Side-chain substitutions in a minibinder for SecB

The target was the protein-export chaperone SecB from Flavobacteriales.

Target sequence: MNQASFKFINYKVVNFSFNSDNIKGEDISIKLDPSGVYSVNDKTFTLSFNFYAFNKQESHNEHFVYCEMQADFKFSDDVINLESIPNYFYPNCIAIVFPYLRSFISSLTIQANLKPIILPTMNLTSLSNPLQQNTTQR

Starting sequence of the 89-residue minibinder: GKEIKKKTEIKFTLENGKEIIITVELTKEGEVILSSNEKTPEMKYYFDFLKEFGLSFENFTKNFSVLVSFLEKFFGEEVIKKEIIKEEN

Predicted structure:
């Protein structure tokens, strides 16, 4: 609870799907798209992870696993716009939420009797830079 | 065996009075090491993940939000006090 700090509120899986008809082989590709929305009135940042698993010869539109996970973070009152969000927030919020996404995807694929998908630890800048670039204000 | 360049120990007090000490260390080679007086496999797993993820020493020590967020979720209790009990620069 530092000055200009944030507090993690919760996460939730907003939507997920499994479509076995889209499994076309054993070669799996993944796509993970982070994005954010900052609500100035609520002082709330919502992180969204959109995850896709698909076969390498296909695109993410032909996914056999999809998951949208969202997480809310509450900022102090002095965070009045996107520019006042501290740069360290972007990697930190990803670090807080990523383990829950990894756990959900592995559990989903195991319960679906698939070869388990374990999200690898991704490069921090490959996630935090797109997050910051794909963050809007409302 | 690594030589420590920086070290910060933080004591977190939970609502129920439980005290958790987390130590953040930076080696001369730039590795960030996390440890705790709470010695469970789940804590170790999370610390190993954060290390692999590549958060900097400053990410942990200038803002406690990552550590507080983890502790509150892990224990189901609010952190009511945070105090630095040791710093070595």
């Amino acid at each position: 609870m530092n000055q200009a700090s944030f507090k993690f509120i919760n996460y939730k899986v907003v939507n997920f799907s499994f479509n076995s008809d889209n499994i076309k082989g054993e070669d799996i590709s993944i796509k993970l798209d982070p994005s954010g929305v900052y609500s100035v009135n609520d002082k709330t940042f919502t992180l969204s992870f959109n995850f896709y698993a698909f076969n390498k010869q296909e695109s993410h539109n032909e996914h056999f696993v999809y998951c949208e996970m969202q997480a809310d973070f509450k900022f102090s009152d002095d965070v009045i716009n996107l520019e006042s969000i501290p740069n360290y927030f972007y990697p930190n919020c990803i670090a807080i939420v990523f383990p829950y996404l990894r756990s959900f995807i592995s559990s989903l694929t195991i319960q679906a009797n698939l070869k388990p998908i374990i999200l690898p630890t991704m490069n921090l800048t490959s996630l935090s830079n797109p997050l910051q670039q794909n963050t809007t204000q409302r | 065996g690594k030589e420590i360049k920086k070290k910060t120990e933080i004591k977190f007090t939970l609502e129920n009075g439980k005290e958790i000490i987390i130590t953040v260390e930076l080696t001369k080679e730039g590795e960030v090491i996390l440890s705790s007086n709470e010695k469970t496999p789940e804590m170790k797993y999370y610390f190993d993940f954060l290390k692999e993820f590549g958060l900097s020493f400053e990410n942990f020590t200038k803002n406690f939000s990552v550590l507080v967020s983890f502790l509150e979720k892990f224990f189901g209790e609010e952190v009511i006090k945070k105090e630095i009990i040791k710093e070595e620069n």

All structures and binding effects described here were computational predictions, not experimental measurements.

The first variant made the substitution Asn63→Ile in the starting design, which served as the initial template. Asn63 lay in a binder loop and rested against Tyr88 of the target. Per the model, the substitution probably impaired recognition severely. The variant could not be placed on SecB with confidence, so its contacts were unknown, and Asn63 was kept. Isoleucine lacks the hydrogen-bonding amide of asparagine and branches close to the backbone, either of which may have suited this loop poorly.

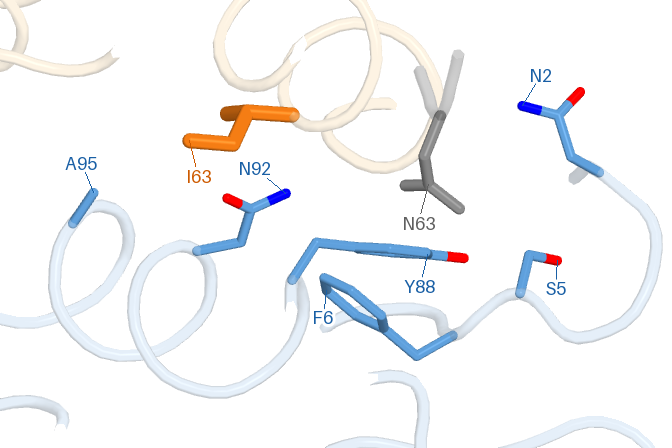
Asn63→Ile laid onto the template's pose near target Tyr88 and Asn92, with the old side chain in gray, the new one in orange and target residues in blue. Each close-up shows one of several predicted models, with close polar atoms joined by dashes; the discussion ignores those that don't recur across predictions.

Phe64→Glu replaced an aromatic residue in the binder's third helix that had no steady contact with the target. The substitution was predicted to help binding, and the variant became the template. Glu64 made no lasting contact either, but the first helix adjusted: binder Tyr46 gained target Pro99, and binder Phe53 gained Pro91 and Asn123 while losing Leu127. Binder Phe49 also left target Arg102. The benefit was presumably indirect, perhaps a change in how the helices sat.

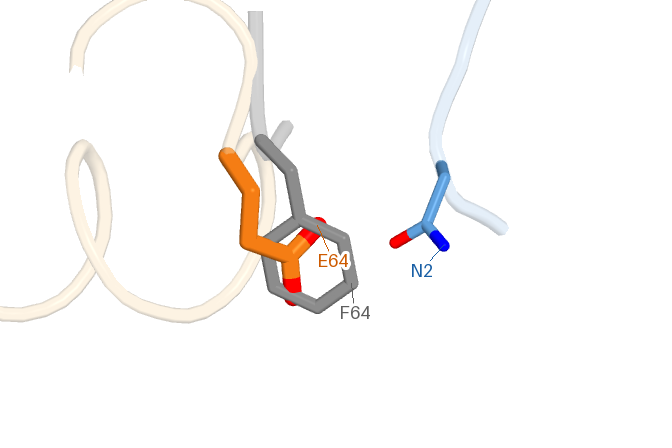
Phe64→Glu, shown with target Asn2.

Met43→Ile altered a residue in the first helix that likewise had no persistent contact with SecB. Benchmarked against the template, the variant ranked higher for predicted binding, and Ile43 was carried forward alongside Glu64. The isoleucine also stayed clear of the target, so the contacts did not explain the gain. A less flexible hydrophobic side chain may have steadied the binder itself.

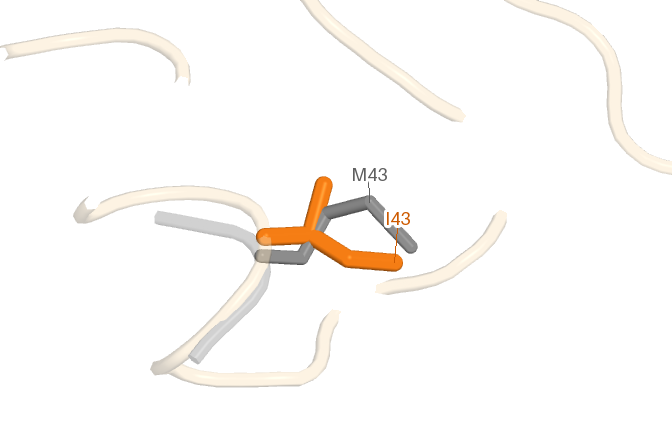
Met43→Ile, with no target residue close enough to be drawn.

Ser69→Thr added a methyl group in the third helix, where the serine nestled against target Phe8 and Ile96. Predicted binding after the substitution was far weaker, and the serine was retained. No reliable binding arrangement emerged. Since threonine preserves the hydroxyl, the likelier difficulty was its shape: there may have been no room for a branch between the helix and those two bulky target side chains.

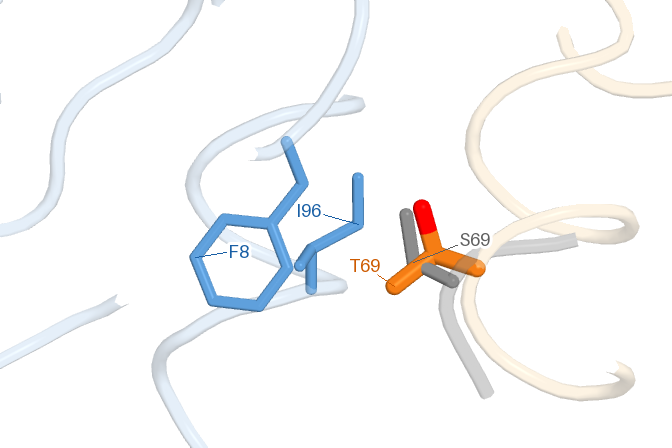
Ser69→Thr, shown with target Phe8 and Ile96.

Phe49→Asp exchanged a ring in the first helix for a short acidic group. The ring had lain across target Ala95, Phe98, Pro99 and Thr121. There was reason to expect weaker binding, and the substitution was not adopted. Asp49 still touched Pro99 and formed a salt bridge with target Arg102, but gave up the rest of the patch. Nearby contacts rearranged, and binder Tyr46 lost its hydrogen bond to the backbone of target Ala95. The new charge pair apparently could not repay the loss of broad nonpolar contact.

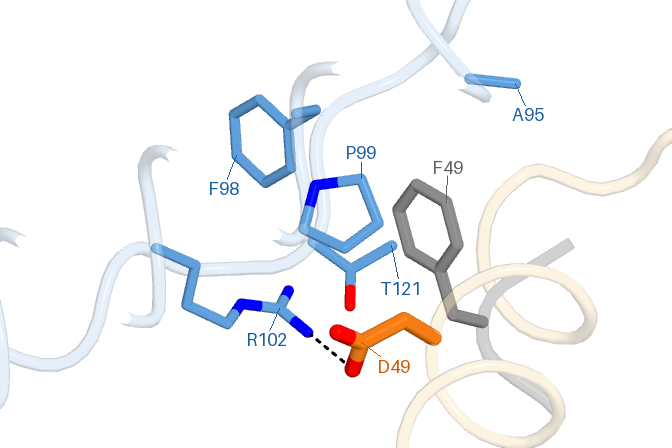
Phe49→Asp, shown with target Ala95, Phe98, Pro99, Arg102 and Thr121.

Val66→Gln put a longer, polar side chain into the third helix, where valine met target Asn92, Ala95 and Ile96. As a result, computed affinity fell steeply, and the template was unchanged. The model found no convincing placement for this variant. A compact hydrocarbon probably suited the close approach to the target helix, whereas glutamine would have needed both more space and partners for its amide.

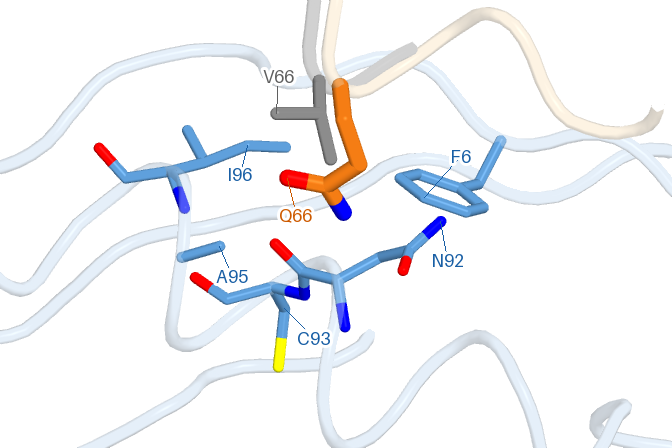
Val66→Gln laid onto the template's pose near target Asn92, Ala95 and Ile96.

Leu55→Lys introduced a positive charge into the loop after the binder's first helix. The leucine had leaned on target Pro91 and Ala95. According to the model, recognition was probably much impaired, so Leu55 stayed. The position of the variant on SecB was too uncertain to assign contacts. Proline and alanine offer a nonpolar surface, which a flexible, charged lysine would plausibly cover less well than leucine.

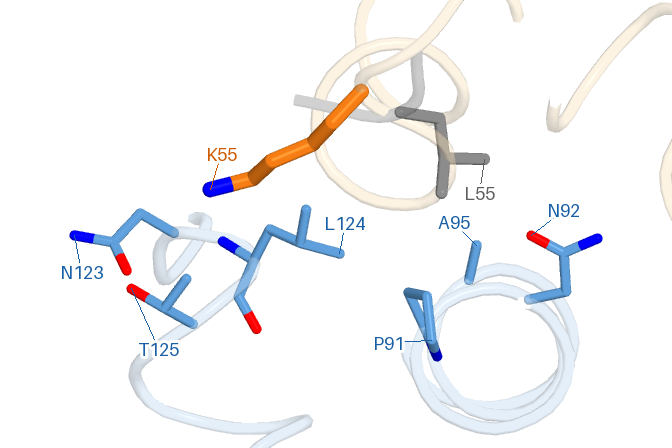
Leu55→Lys laid onto the template's pose near target Pro91, Ala95 and Leu124.

Phe49→Tyr added a hydroxyl to the ring that covered target Ala95, Phe98, Pro99 and Thr121. When binding was computed, this substitution hurt it badly, and it was set aside. Tyr49 kept Phe98 and Pro99 and formed a hydrogen bond to the backbone of Ala95. However, binder Tyr46 lost both its own bond to that backbone and its contact with Pro99, while binder Phe53 traded Pro91 for Thr121. The added hydroxyl seemed to displace an existing partner, illustrating how a new hydrogen bond can cost more than it contributes.

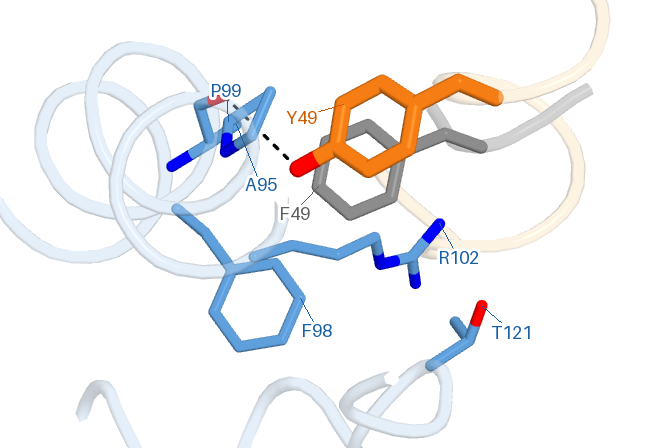
Phe49→Tyr, shown with target Ala95, Phe98, Pro99, Arg102 and Thr121.

Leu50→Tyr enlarged a residue in the first helix that only grazed target Ala95. The variant ranked about equally with the template for predicted binding, and the leucine was left in place. Tyr50 made fuller contact with Ala95, but the hydrogen bond from binder Tyr46 to that residue's backbone disappeared. The gain and the loss may have roughly cancelled.

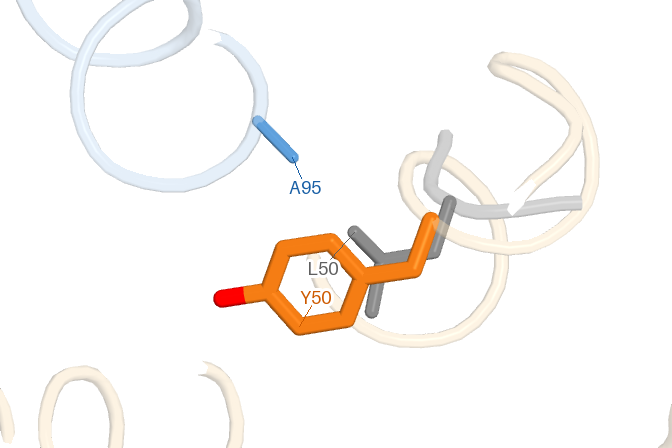
Leu50→Tyr, shown with target Ala95.

Leu55→Thr placed a smaller, partly polar residue at the loop position that contacted target Pro91 and Ala95. Binding after this change was predicted to be much weaker, and the template kept its leucine. As with lysine, no dependable model of the complex resulted. Threonine is uncharged, so charge alone could not account for both outcomes. The site more likely depended on leucine's combination of reach and hydrophobicity.

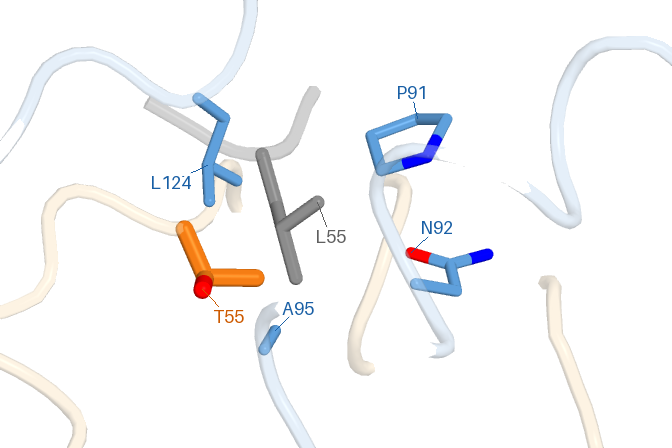
Leu55→Thr, shown with target Pro91, Asn92, Ala95 and Leu124.

Lys62→Arg exchanged one basic residue for another in the second helix, where the lysine brushed target Gln3. The expectation from the model was binding neither appreciably stronger nor weaker, and Lys62 remained. Arg62 was linked to Gln3 by a hydrogen bond involving the backbone. Gln3 lay in a loop near the start of the target chain, where a contact may have been too mobile and exposed to add much.

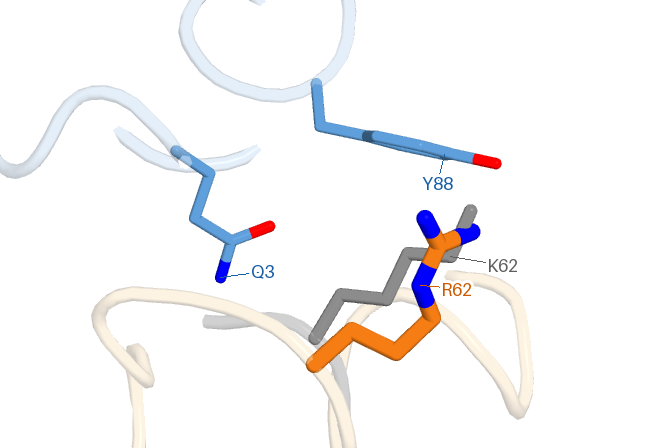
Lys62→Arg, shown with target Gln3 and Tyr88.

Phe49→Ala removed the ring from its seat on target Ala95, Phe98, Pro99 and Thr121. Predicted affinity decreased as a result, and the phenylalanine was retained. Ala49 reached only Pro99, and the binder shifted on the target. Binder Tyr46 moved its hydrogen bond from the backbone of Ala95 to that of Ile96, while binder Phe53 lost Asn123 and a backbone bond with Leu124. Taken with the aspartate and tyrosine variants, this suggested that a large, wholly nonpolar ring both covered the patch and kept its neighbors in register.

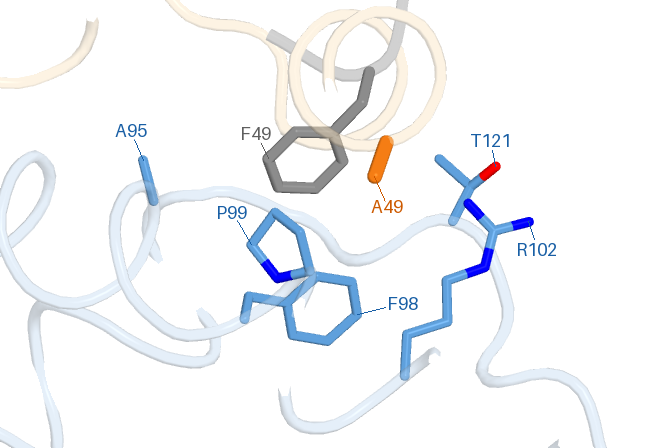
Phe49→Ala, shown with target Ala95, Phe98, Pro99, Arg102 and Thr121.

Lys73→Val shortened a side chain in the third helix that had lain against target Tyr100. In the model's assessment, the substitution probably damaged recognition greatly, and it was not carried forward. The variant had no well-defined position on the target. Lysine can lay its long methylene chain along an aromatic ring while leaving its amine free for polar partners. Valine, although hydrophobic, probably lacked the reach, and it is also less favorable in a helix.

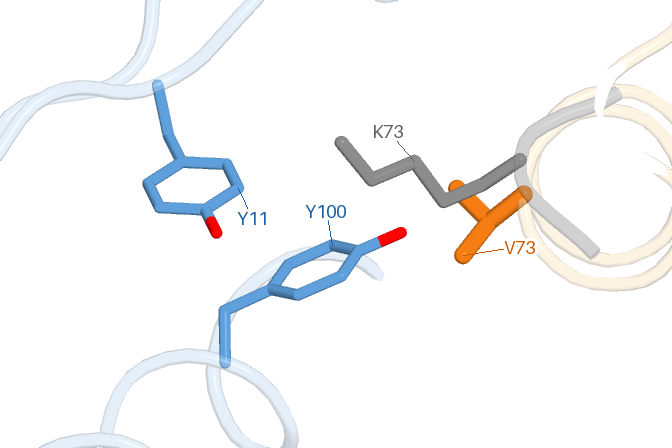
Lys73→Val laid onto the template's pose near target Tyr11 and Tyr100.

Tyr46→Thr changed the residue in the first helix that touched target Pro99 and hydrogen-bonded to the backbone of Ala95. Evaluated computationally, it hurt binding severely, so Tyr46 was preserved. Thr46 made no steady contact with SecB. Binder Phe49 also lost Ala95 and Thr121, and binder Phe53 lost Pro91, although the third helix picked up contacts with target Phe6 and Ile96. Threonine supplied a hydroxyl, but apparently could not deliver it to the target without the length of the ring.

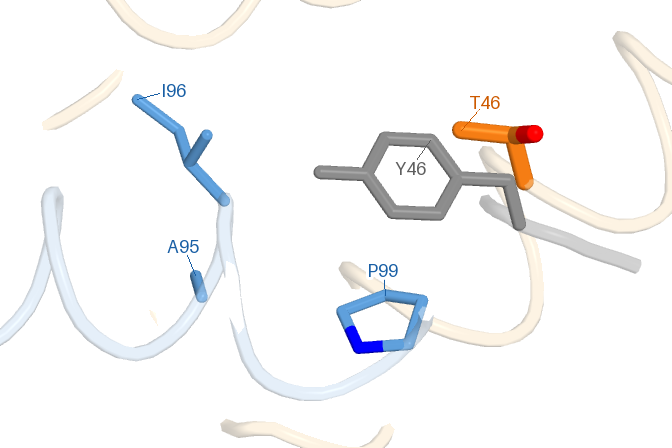
Tyr46→Thr, shown with target Ala95, Ile96 and Pro99.

Phe74→Lys replaced an aromatic residue in the third helix that had no consistent contact with the target. Compared with the template, the variant ranked higher for computed binding, and Lys74 joined Ile43 and Glu64 in the new template. The lysine did not engage SecB either, leaving the gain unexplained by contacts. As at position 64, a charged residue that favors helices may have served the binder better than a ring that did not reach the target.

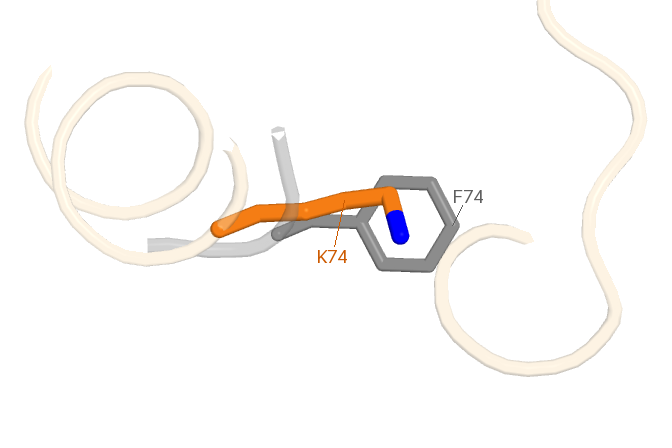
Phe74→Lys, with no target residue near enough to be drawn.

Leu55→Asp brought a short, negatively charged side chain to the loop, where leucine in this template contacted target Pro91. Modelled binding afterward was far weaker, and the substitution was discarded. Asp55 made only a glancing contact with target Leu124. Binder Tyr46 lost its bond to Ala95, and binder Phe49 lost Ala95 and Thr121, despite a new salt bridge between binder Glu52 and target Arg102. With basic, neutral and acidic replacements all disfavored, the simplest inference was that this position needed leucine's nonpolar bulk.

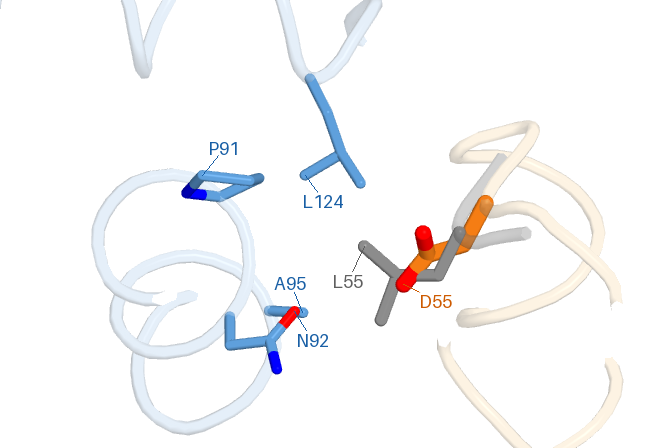
Leu55→Asp, shown with target Pro91, Asn92, Ala95 and Leu124.

The best design overall carried Met43→Ile/Phe64→Glu/Phe74→Lys. It ranked far above the starting design for predicted binding, and its interface was modelled with confidence.

Final sequence: GKEIKKKTEIKFTLENGKEIIITVELTKEGEVILSSNEKTPEIKYYFDFLKEFGLSFENFTKNESVLVSFLEKKFGEEVIKKEIIKEEN

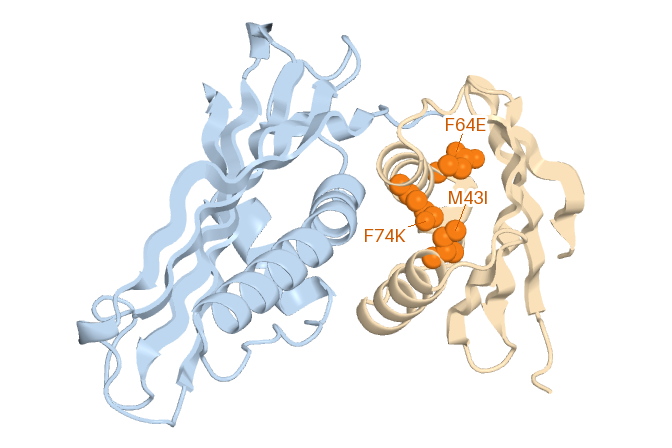
The final complex, with the target in pale blue, the binder in pale orange and the side chains that differ from the start as orange spheres.

The predictions favored a binder that covered the largely nonpolar helical surface of SecB from Pro91 to Tyr100 with closely fitted side chains. Binder position 46 called for tyrosine, which reached Pro99 and the Ala95 backbone, position 49 for a ring without a hydroxyl, and position 55 for a hydrophobic leucine against Pro91. Binder Phe53, which was never varied, added cover over Pro91, Ile94, Ala95 and Leu124. The third helix was best served by compact Val66 against Asn92 and Ile96, small Ser69 against Phe8 and Ile96, and long Lys73, which lay along Tyr100 and hydrogen-bonded to target Asn10. In the preceding loop, polar Asn63 was preferred, and it hydrogen-bonded to target Tyr88 in the final model. Binder Glu52, Asn59 and Glu72 made untested polar links to target Thr121, Asn92 and Lys7, respectively.

The predictions argued against charge or polarity at the nonpolar contacts, added bulk at positions 66 and 69, and shortening the side chains at 46, 49 and 73. New hydrogen bonds and salt bridges did not make up for disturbed packing, and positions 50 and 62 tolerated the replacements tried without benefit. Every predicted gain came from a position with no steady target contact, favoring a design that preserved the contact residues and refined the scaffold around them.